# Mutations in a nanobody designed against PqqD

The target is coenzyme PQQ synthesis protein D (PqqD) from Bacillota.

Target sequence: MKIKEGLILRNIAGSTVVVSTGEASLDFYGMIKLNQTGKVVWEGIDKGLSEKEIVLKLLDEYDVEKDIIESDVHNMINQMYEAGFLVDE

Starting nanobody, numbered sequentially along the chain: QVQLQESGGGLVQAGGSLRLSCAASAALFSRFDMGWYRQAPGKERAAAAAASRGKSTTAADSVKGRFTISRDNAKNTVYLQMNSLKPEDTAVYYCAAEDEKYIELEYWGQGTQVTVSS

Predicted starting complex, target first:
Amino acid sequence: MKIKEGLILRNIAGSTVVVSTGEASLDFYGMIKLNQTGKVVWEGIDKGLSEKEIVLKLLDEYDVEKDIIESDVHNMINQMYEAGFLVDE
Amino acid sequence: QVQLQESGGGLVQAGGSLRLSCAASAALFSRFDMGWYRQAPGKERAAAAAASRGKSTTAADSVKGRFTISRDNAKNTVYLQMNSLKPEDTAVYYCAAEDEKYIELEYWGQGTQVTVSS
């Protein structure tokens, strides 16, 4: 899995927002935001980390139970596919 | 594909009523908590009402008794019924789809203007 080419994160008014550039497009005319942990997932995928590596990174950085992080990372990846942020390689 | 679109805003006299609609794709409607937020000129965005996935609704204290959120599951639409409108209710109203997870995506519509004249 990798981030669709042309999608980037920008900080707008203190929020992390998904923005399309170049020829990339999102067929959504509103605003799509990530929280701080969502940003860690996005950036991990963009760096080529696996789902397991992203979970380990979050467990190292945040004091949250493993089952919660595993479930939320899996859910986030599924949501990113549904939103058109991810493509398979 | 995901979609979230507000409609129904406009100009209304104080004491009047207005019904906002938020049409959502099935992916958002079935999986996220739907809420209405408003942002008055020069103010921070604040909650107006929220509904959990087809369950009970919650209204902000400032609008309690005047605003009601409801759902139409057949149309994947949430509504904000606004009664007894006051000039202080003038704002851009946003539909938002939010998840109460530790790792979140949030979707926000473009907003619809509500103007309440005295």

Every structure and binding outcome here comes from prediction, with nothing measured experimentally.

## Y102R

Y102, in the binder's CDR3, lies against target T37, Y62, V64 and I69 and makes backbone hydrogen bonds with target N35, T37 and D72. With arginine here, predicted affinity falls sharply. The variant has no reliable pose, but a flexible, charged side chain probably suits this largely nonpolar patch poorly.

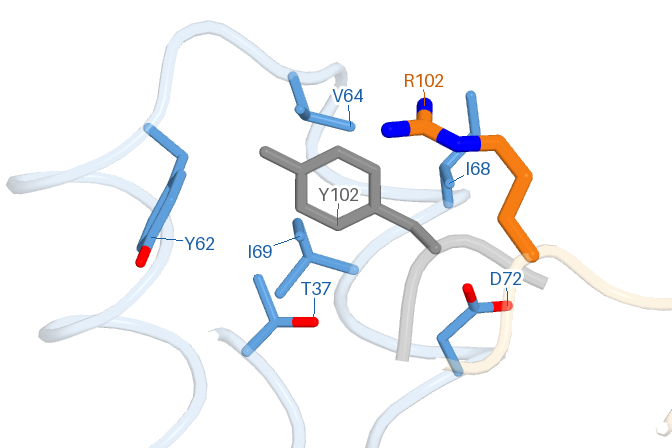
Y102R overlaid on the earlier pose near target T37, Y62, V64 and I69, with the old side chain gray, the new one orange and target residues blue. Throughout, dashed lines are the polar contacts of just the one model drawn; some don't hold up in repeat predictions, and the text doesn't count them.

## R31L + L105I

In CDR1, R31 hydrogen-bonds to target N75 and forms a salt bridge with E82, while L105 in CDR3 contacts target I32, L34, M76 and F85. The variant ranks higher and becomes the best design so far. L31 finds no stable partner, and I105 keeps only L34 and M76. These contacts do not explain the gain, and neither mutation can be credited alone.

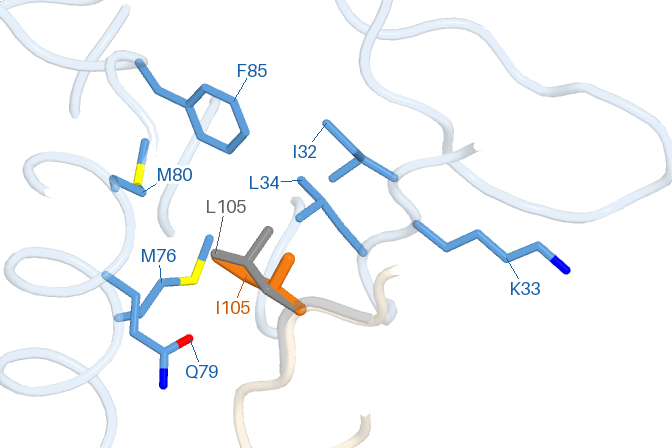
L105I among target I32, L34, M76 and F85.

## I103L

CDR3 residue I103 nestles among target T37, V41, D72, V73 and M76, with a backbone hydrogen bond to D72. The leucine variant is a much poorer predicted binder, and its placement on the target is uncertain. Since the two residues are isomers, the pocket probably selects for isoleucine's β-branched shape as well as its hydrophobicity.

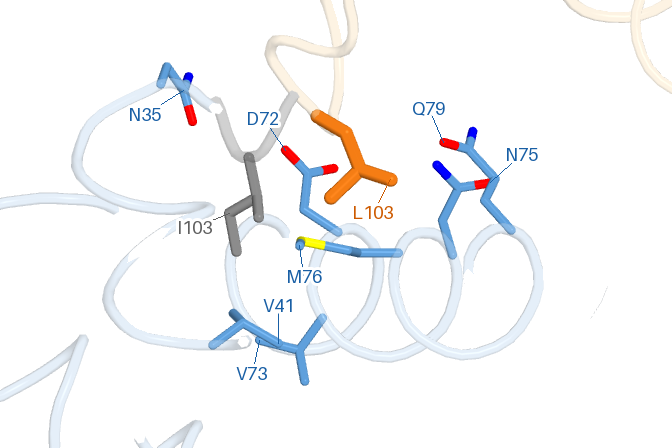
I103L overlaid on the earlier pose near target V41, D72, V73 and M76.

## Y107F

Y107, at the end of CDR3, rests on target F28 and I32. Predicted affinity rises with phenylalanine, and the mutation is kept. The ring now also reaches target A83 and F85, suggesting that this nonpolar corner is easier to occupy without a hydroxyl. Elsewhere, binder L31 picks up target E82, I105 trades M76 for I32 and Q79, and K101 loses N75.

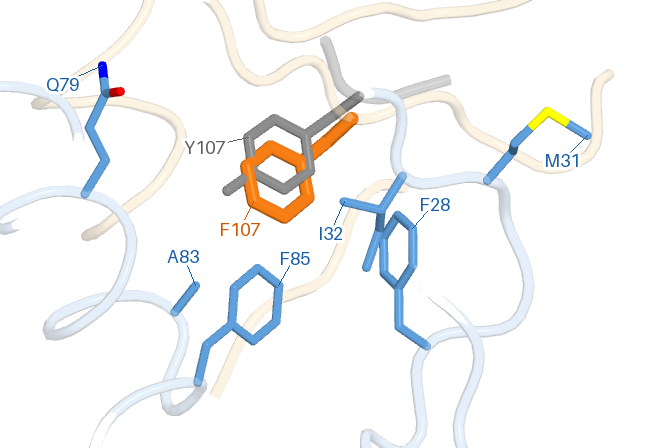
Y107F beside target F28, I32, A83 and F85.

## K101Q

K101 in CDR3 leans on target D72. Glutamine leaves predicted binding essentially unchanged, so lysine stays. Q101 keeps that contact and adds a hydrogen bond to target N75, which may offset the lost positive charge.

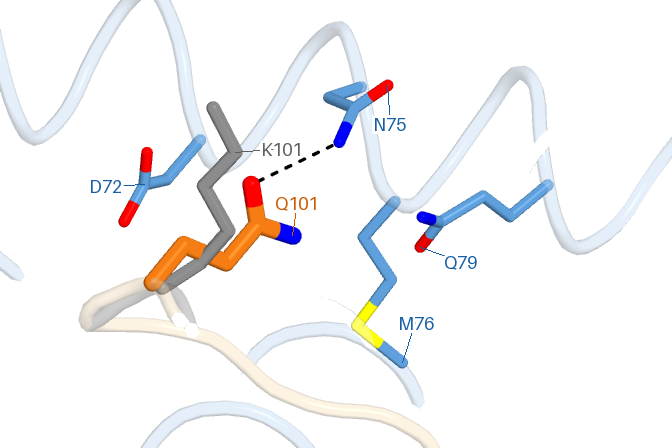
K101Q near target D72 and N75.

## I103L + E104Y

Binder I103 fills the pocket around target V41 and V73, and its neighbor E104 lies against target N35, held by backbone hydrogen bonds. This variant ranks far below the best design so far. Both new residues only graze the target, and binder D99, K101 and I105 also lose contacts. I103L was very costly alone, so the tyrosine's share is unclear.

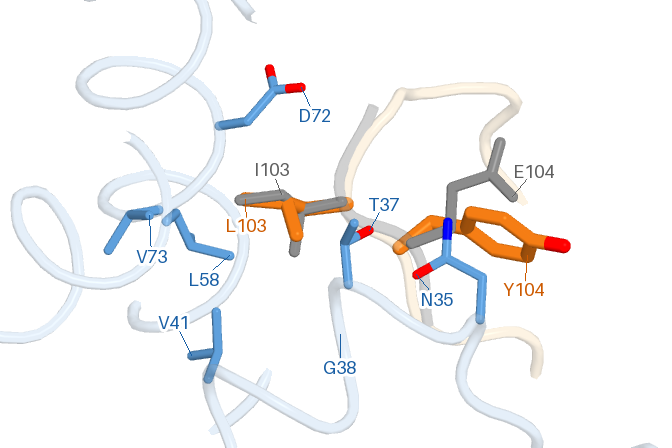
I103L + E104Y near target N35, T37, G38 and V41.

## F32T + K101V + Y102N

F32 in CDR1 covers target Q79, K101 touches target D72, and Y102 now sits on target V64 and I68. Predicted binding is greatly reduced. T32 and V101 scarcely reach their partners, while N102 hydrogen-bonds to target N35, T37 and D72 but loses the ring's packing. Smaller side chains probably leave too much surface uncovered, though their effects cannot be separated.

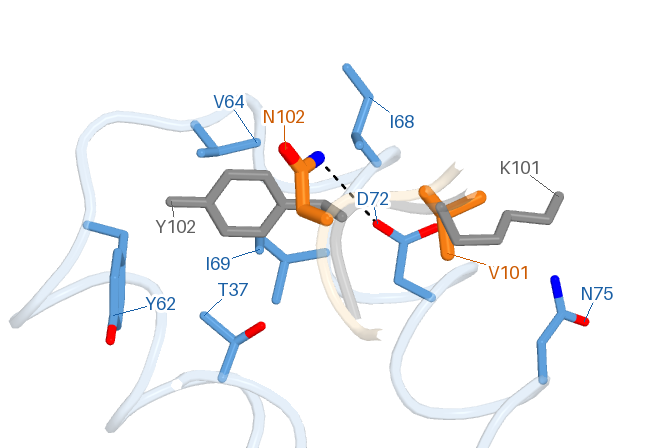
Y102N and K101V near target T37, V64, I68 and D72.

## K101Q + E106N

K101 contacts target D72, and E106 in CDR3 pairs its main chain with that of target K33. The variant ranks about level and is not carried forward. Q101 again bonds to target N75, N106 preserves the pairing, and binder I105 regains target M76. A main-chain bond plausibly depends little on the side chain.

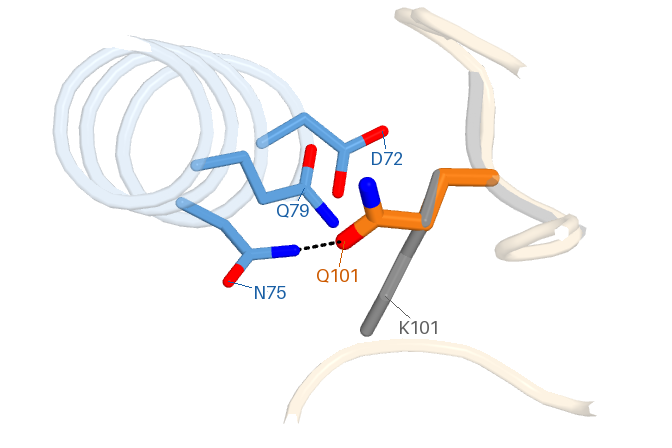
K101Q in the double variant, beside target D72 and N75.

## I103S + E106D

I103 occupies its hydrophobic pocket, and E106 runs alongside target K33. Predicted affinity is far lower. D106 maintains the main-chain bond, but S103 keeps none of the pocket contacts, making only a backbone hydrogen bond with target N35, and neighboring contacts rearrange. The emptied pocket is the likelier cause.

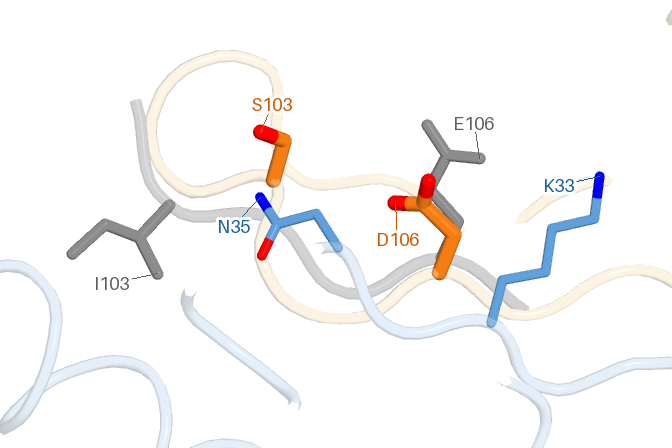
I103S + E106D near target K33 and N35, with the old binder overlaid on the new pose.

## F32L

The ring of binder F32 lies over target Q79. With leucine in its place, the design ranks lower. L32 only brushes Q79, so the broad aromatic face seems to provide useful coverage.

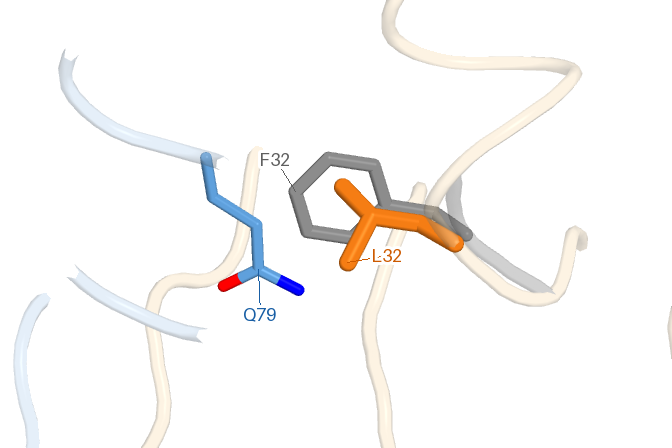
F32L beside target Q79.

## F32G + D99K

F32 contacts target Q79, while D99 in CDR3 hydrogen-bonds to both Q79 and N75. Predicted affinity falls steeply. G32 makes no lasting contact, and K99 hardly reaches Q79. Together, the mutations probably remove both the packing and the hydrogen bonds at this part of the target helix.

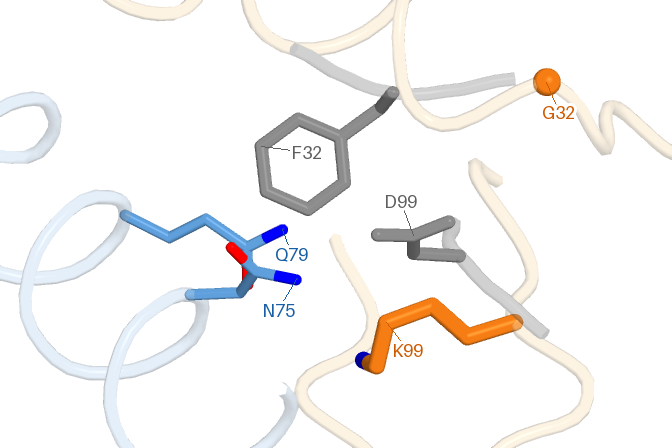
D99K and F32G near target N75 and Q79.

## Y102F + I105V

Y102 contacts target V64 and I68, and I105 sits among target I32, L34, Q79 and F85. Trimming both gives a much poorer predicted binder. No dependable pose emerges, so the loss could reflect the missing hydroxyl, the smaller residue at 105, or both.

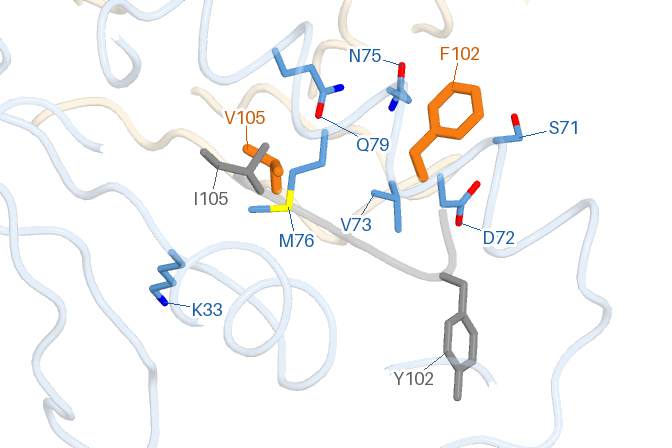
Y102F + I105V overlaid on the earlier pose near target K33, D72, M76 and Q79.

## K101E + E104D

Binder K101 adjoins target D72, and E104 holds target N35 through backbone bonds. Predicted binding is reduced. D104 retains the interactions with N35, whereas E101 brings a negative charge next to D72. Repulsion is the likely explanation, consistent with neutral glutamine being tolerated there.

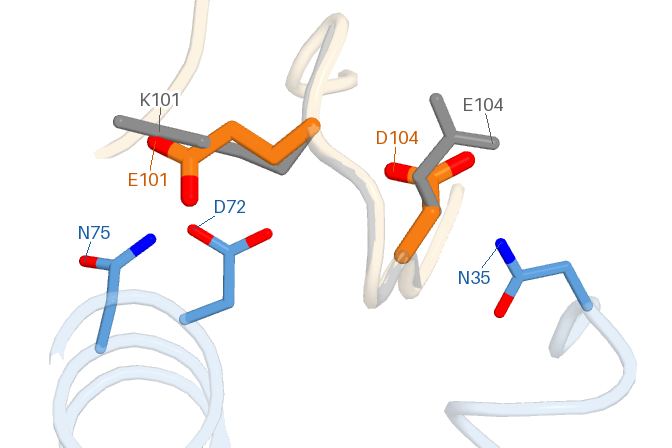
E104D and K101E near target N35 and D72.

## E98I + E104Q + E106N

Of these CDR3 glutamates, E98 has no persistent target contact, while E104 and E106 pair with the backbone of target N35 and K33. Predicted binding is improved, making this the best design so far. I98 still has no steady partner, and both pairings persist. Binder I105 regains target M76, and framework Q110 bonds to the backbone of target Y29. Shedding negative charge may help against an acidic target, but no single mutation can take the credit.

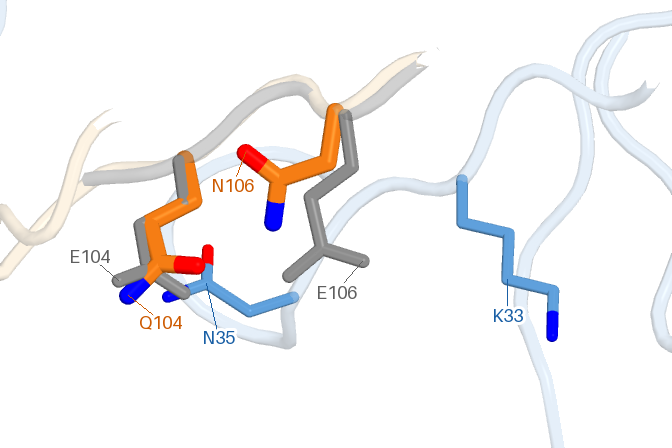
E104Q and E106N beside target K33 and N35.

## N106S

Binder N106 contacts target K33 through a main-chain hydrogen bond. The serine variant ranks about the same, and asparagine is retained. S106 makes the same bond, again suggesting that the backbone does the work here.

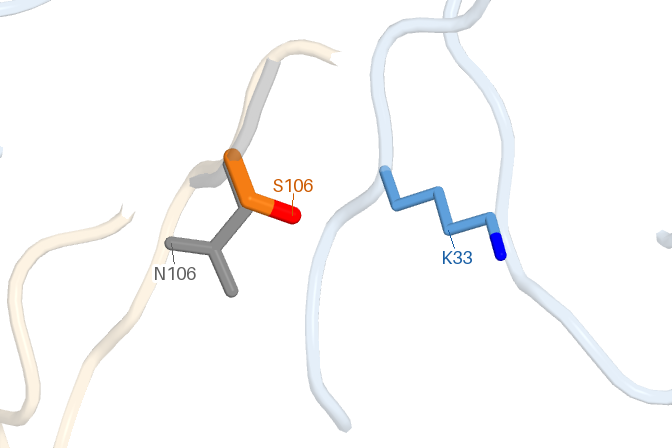
N106S next to target K33.

## L31F + D99Y + I103L

L31 touches target E82, D99 bonds to target N75 and Q79, and I103 sits in its pocket. Predicted affinity is much lower, and the pose is unreliable. I103L could be enough to explain this, so little can be inferred about the two aromatic residues.

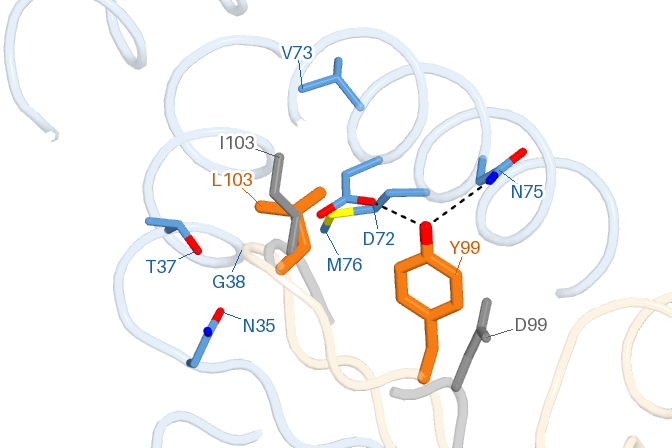
I103L and D99Y near target T37, D72, N75 and M76.

## A27D + K101R + I105P

A27 in CDR1 touches target E82, K101 meets target D72, and I105 contacts target I32, L34, M76, Q79 and F85. The variant ranks far lower and cannot be placed with confidence. Proline may distort the stretch of CDR3 that pairs with the target's backbone, and D27 may repel E82, but neither effect is isolated.

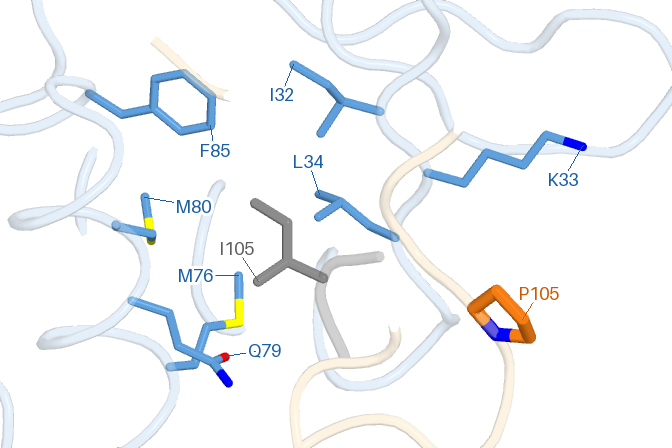
I105P overlaid on the earlier pose among target I32, L34, M76 and F85.

## The final design and what the target favors

The best design overall carries R31L + E98I + E104Q + L105I + E106N + Y107F. It ranks far above the start, with a confidently predicted interface.

Final sequence: QVQLQESGGGLVQAGGSLRLSCAASAALFSLFDMGWYRQAPGKERAAAAAASRGKSTTAADSVKGRFTISRDNAKNTVYLQMNSLKPEDTAVYYCAAIDEKYIQINFWGQGTQVTVSS

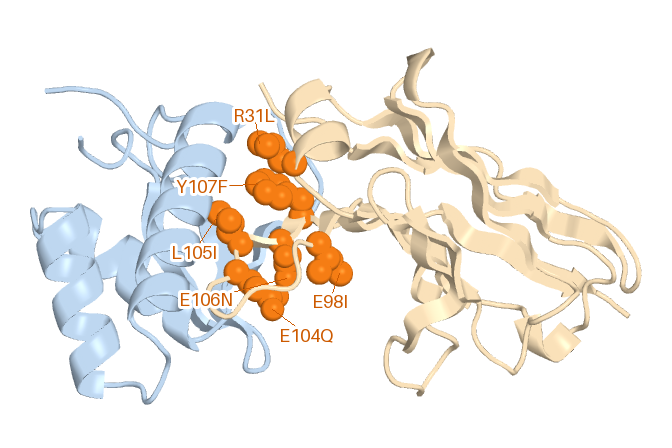
The whole final complex, with the target pale blue, the binder pale orange and the side chains that differ from the start as orange spheres.

The predictions favor an interface carried by CDR3, with closely fitted nonpolar side chains. On the binder, they favor isoleucine at 103 for the pocket around target V41 and V73, tyrosine at 102 over V64 and I68, and phenylalanine at 107 against F28, I32 and F85. Isoleucine at 105 suits the surface around target L34 and M76, although it was never compared with leucine alone. Binder F32 and D99 are worth keeping for their packing and hydrogen bonds at target Q79.

Binder residues 104, 106 and 108 pair with the backbone of target N35, K33 and M31. Neutral polar side chains are accepted at 104 and 106, and either lysine or glutamine serves at 101. The predictions argue against reshaping I103, putting arginine at 102 or shrinking F32. Less directly, they also disfavor an acidic residue beside target D72 and proline within the paired stretch of CDR3.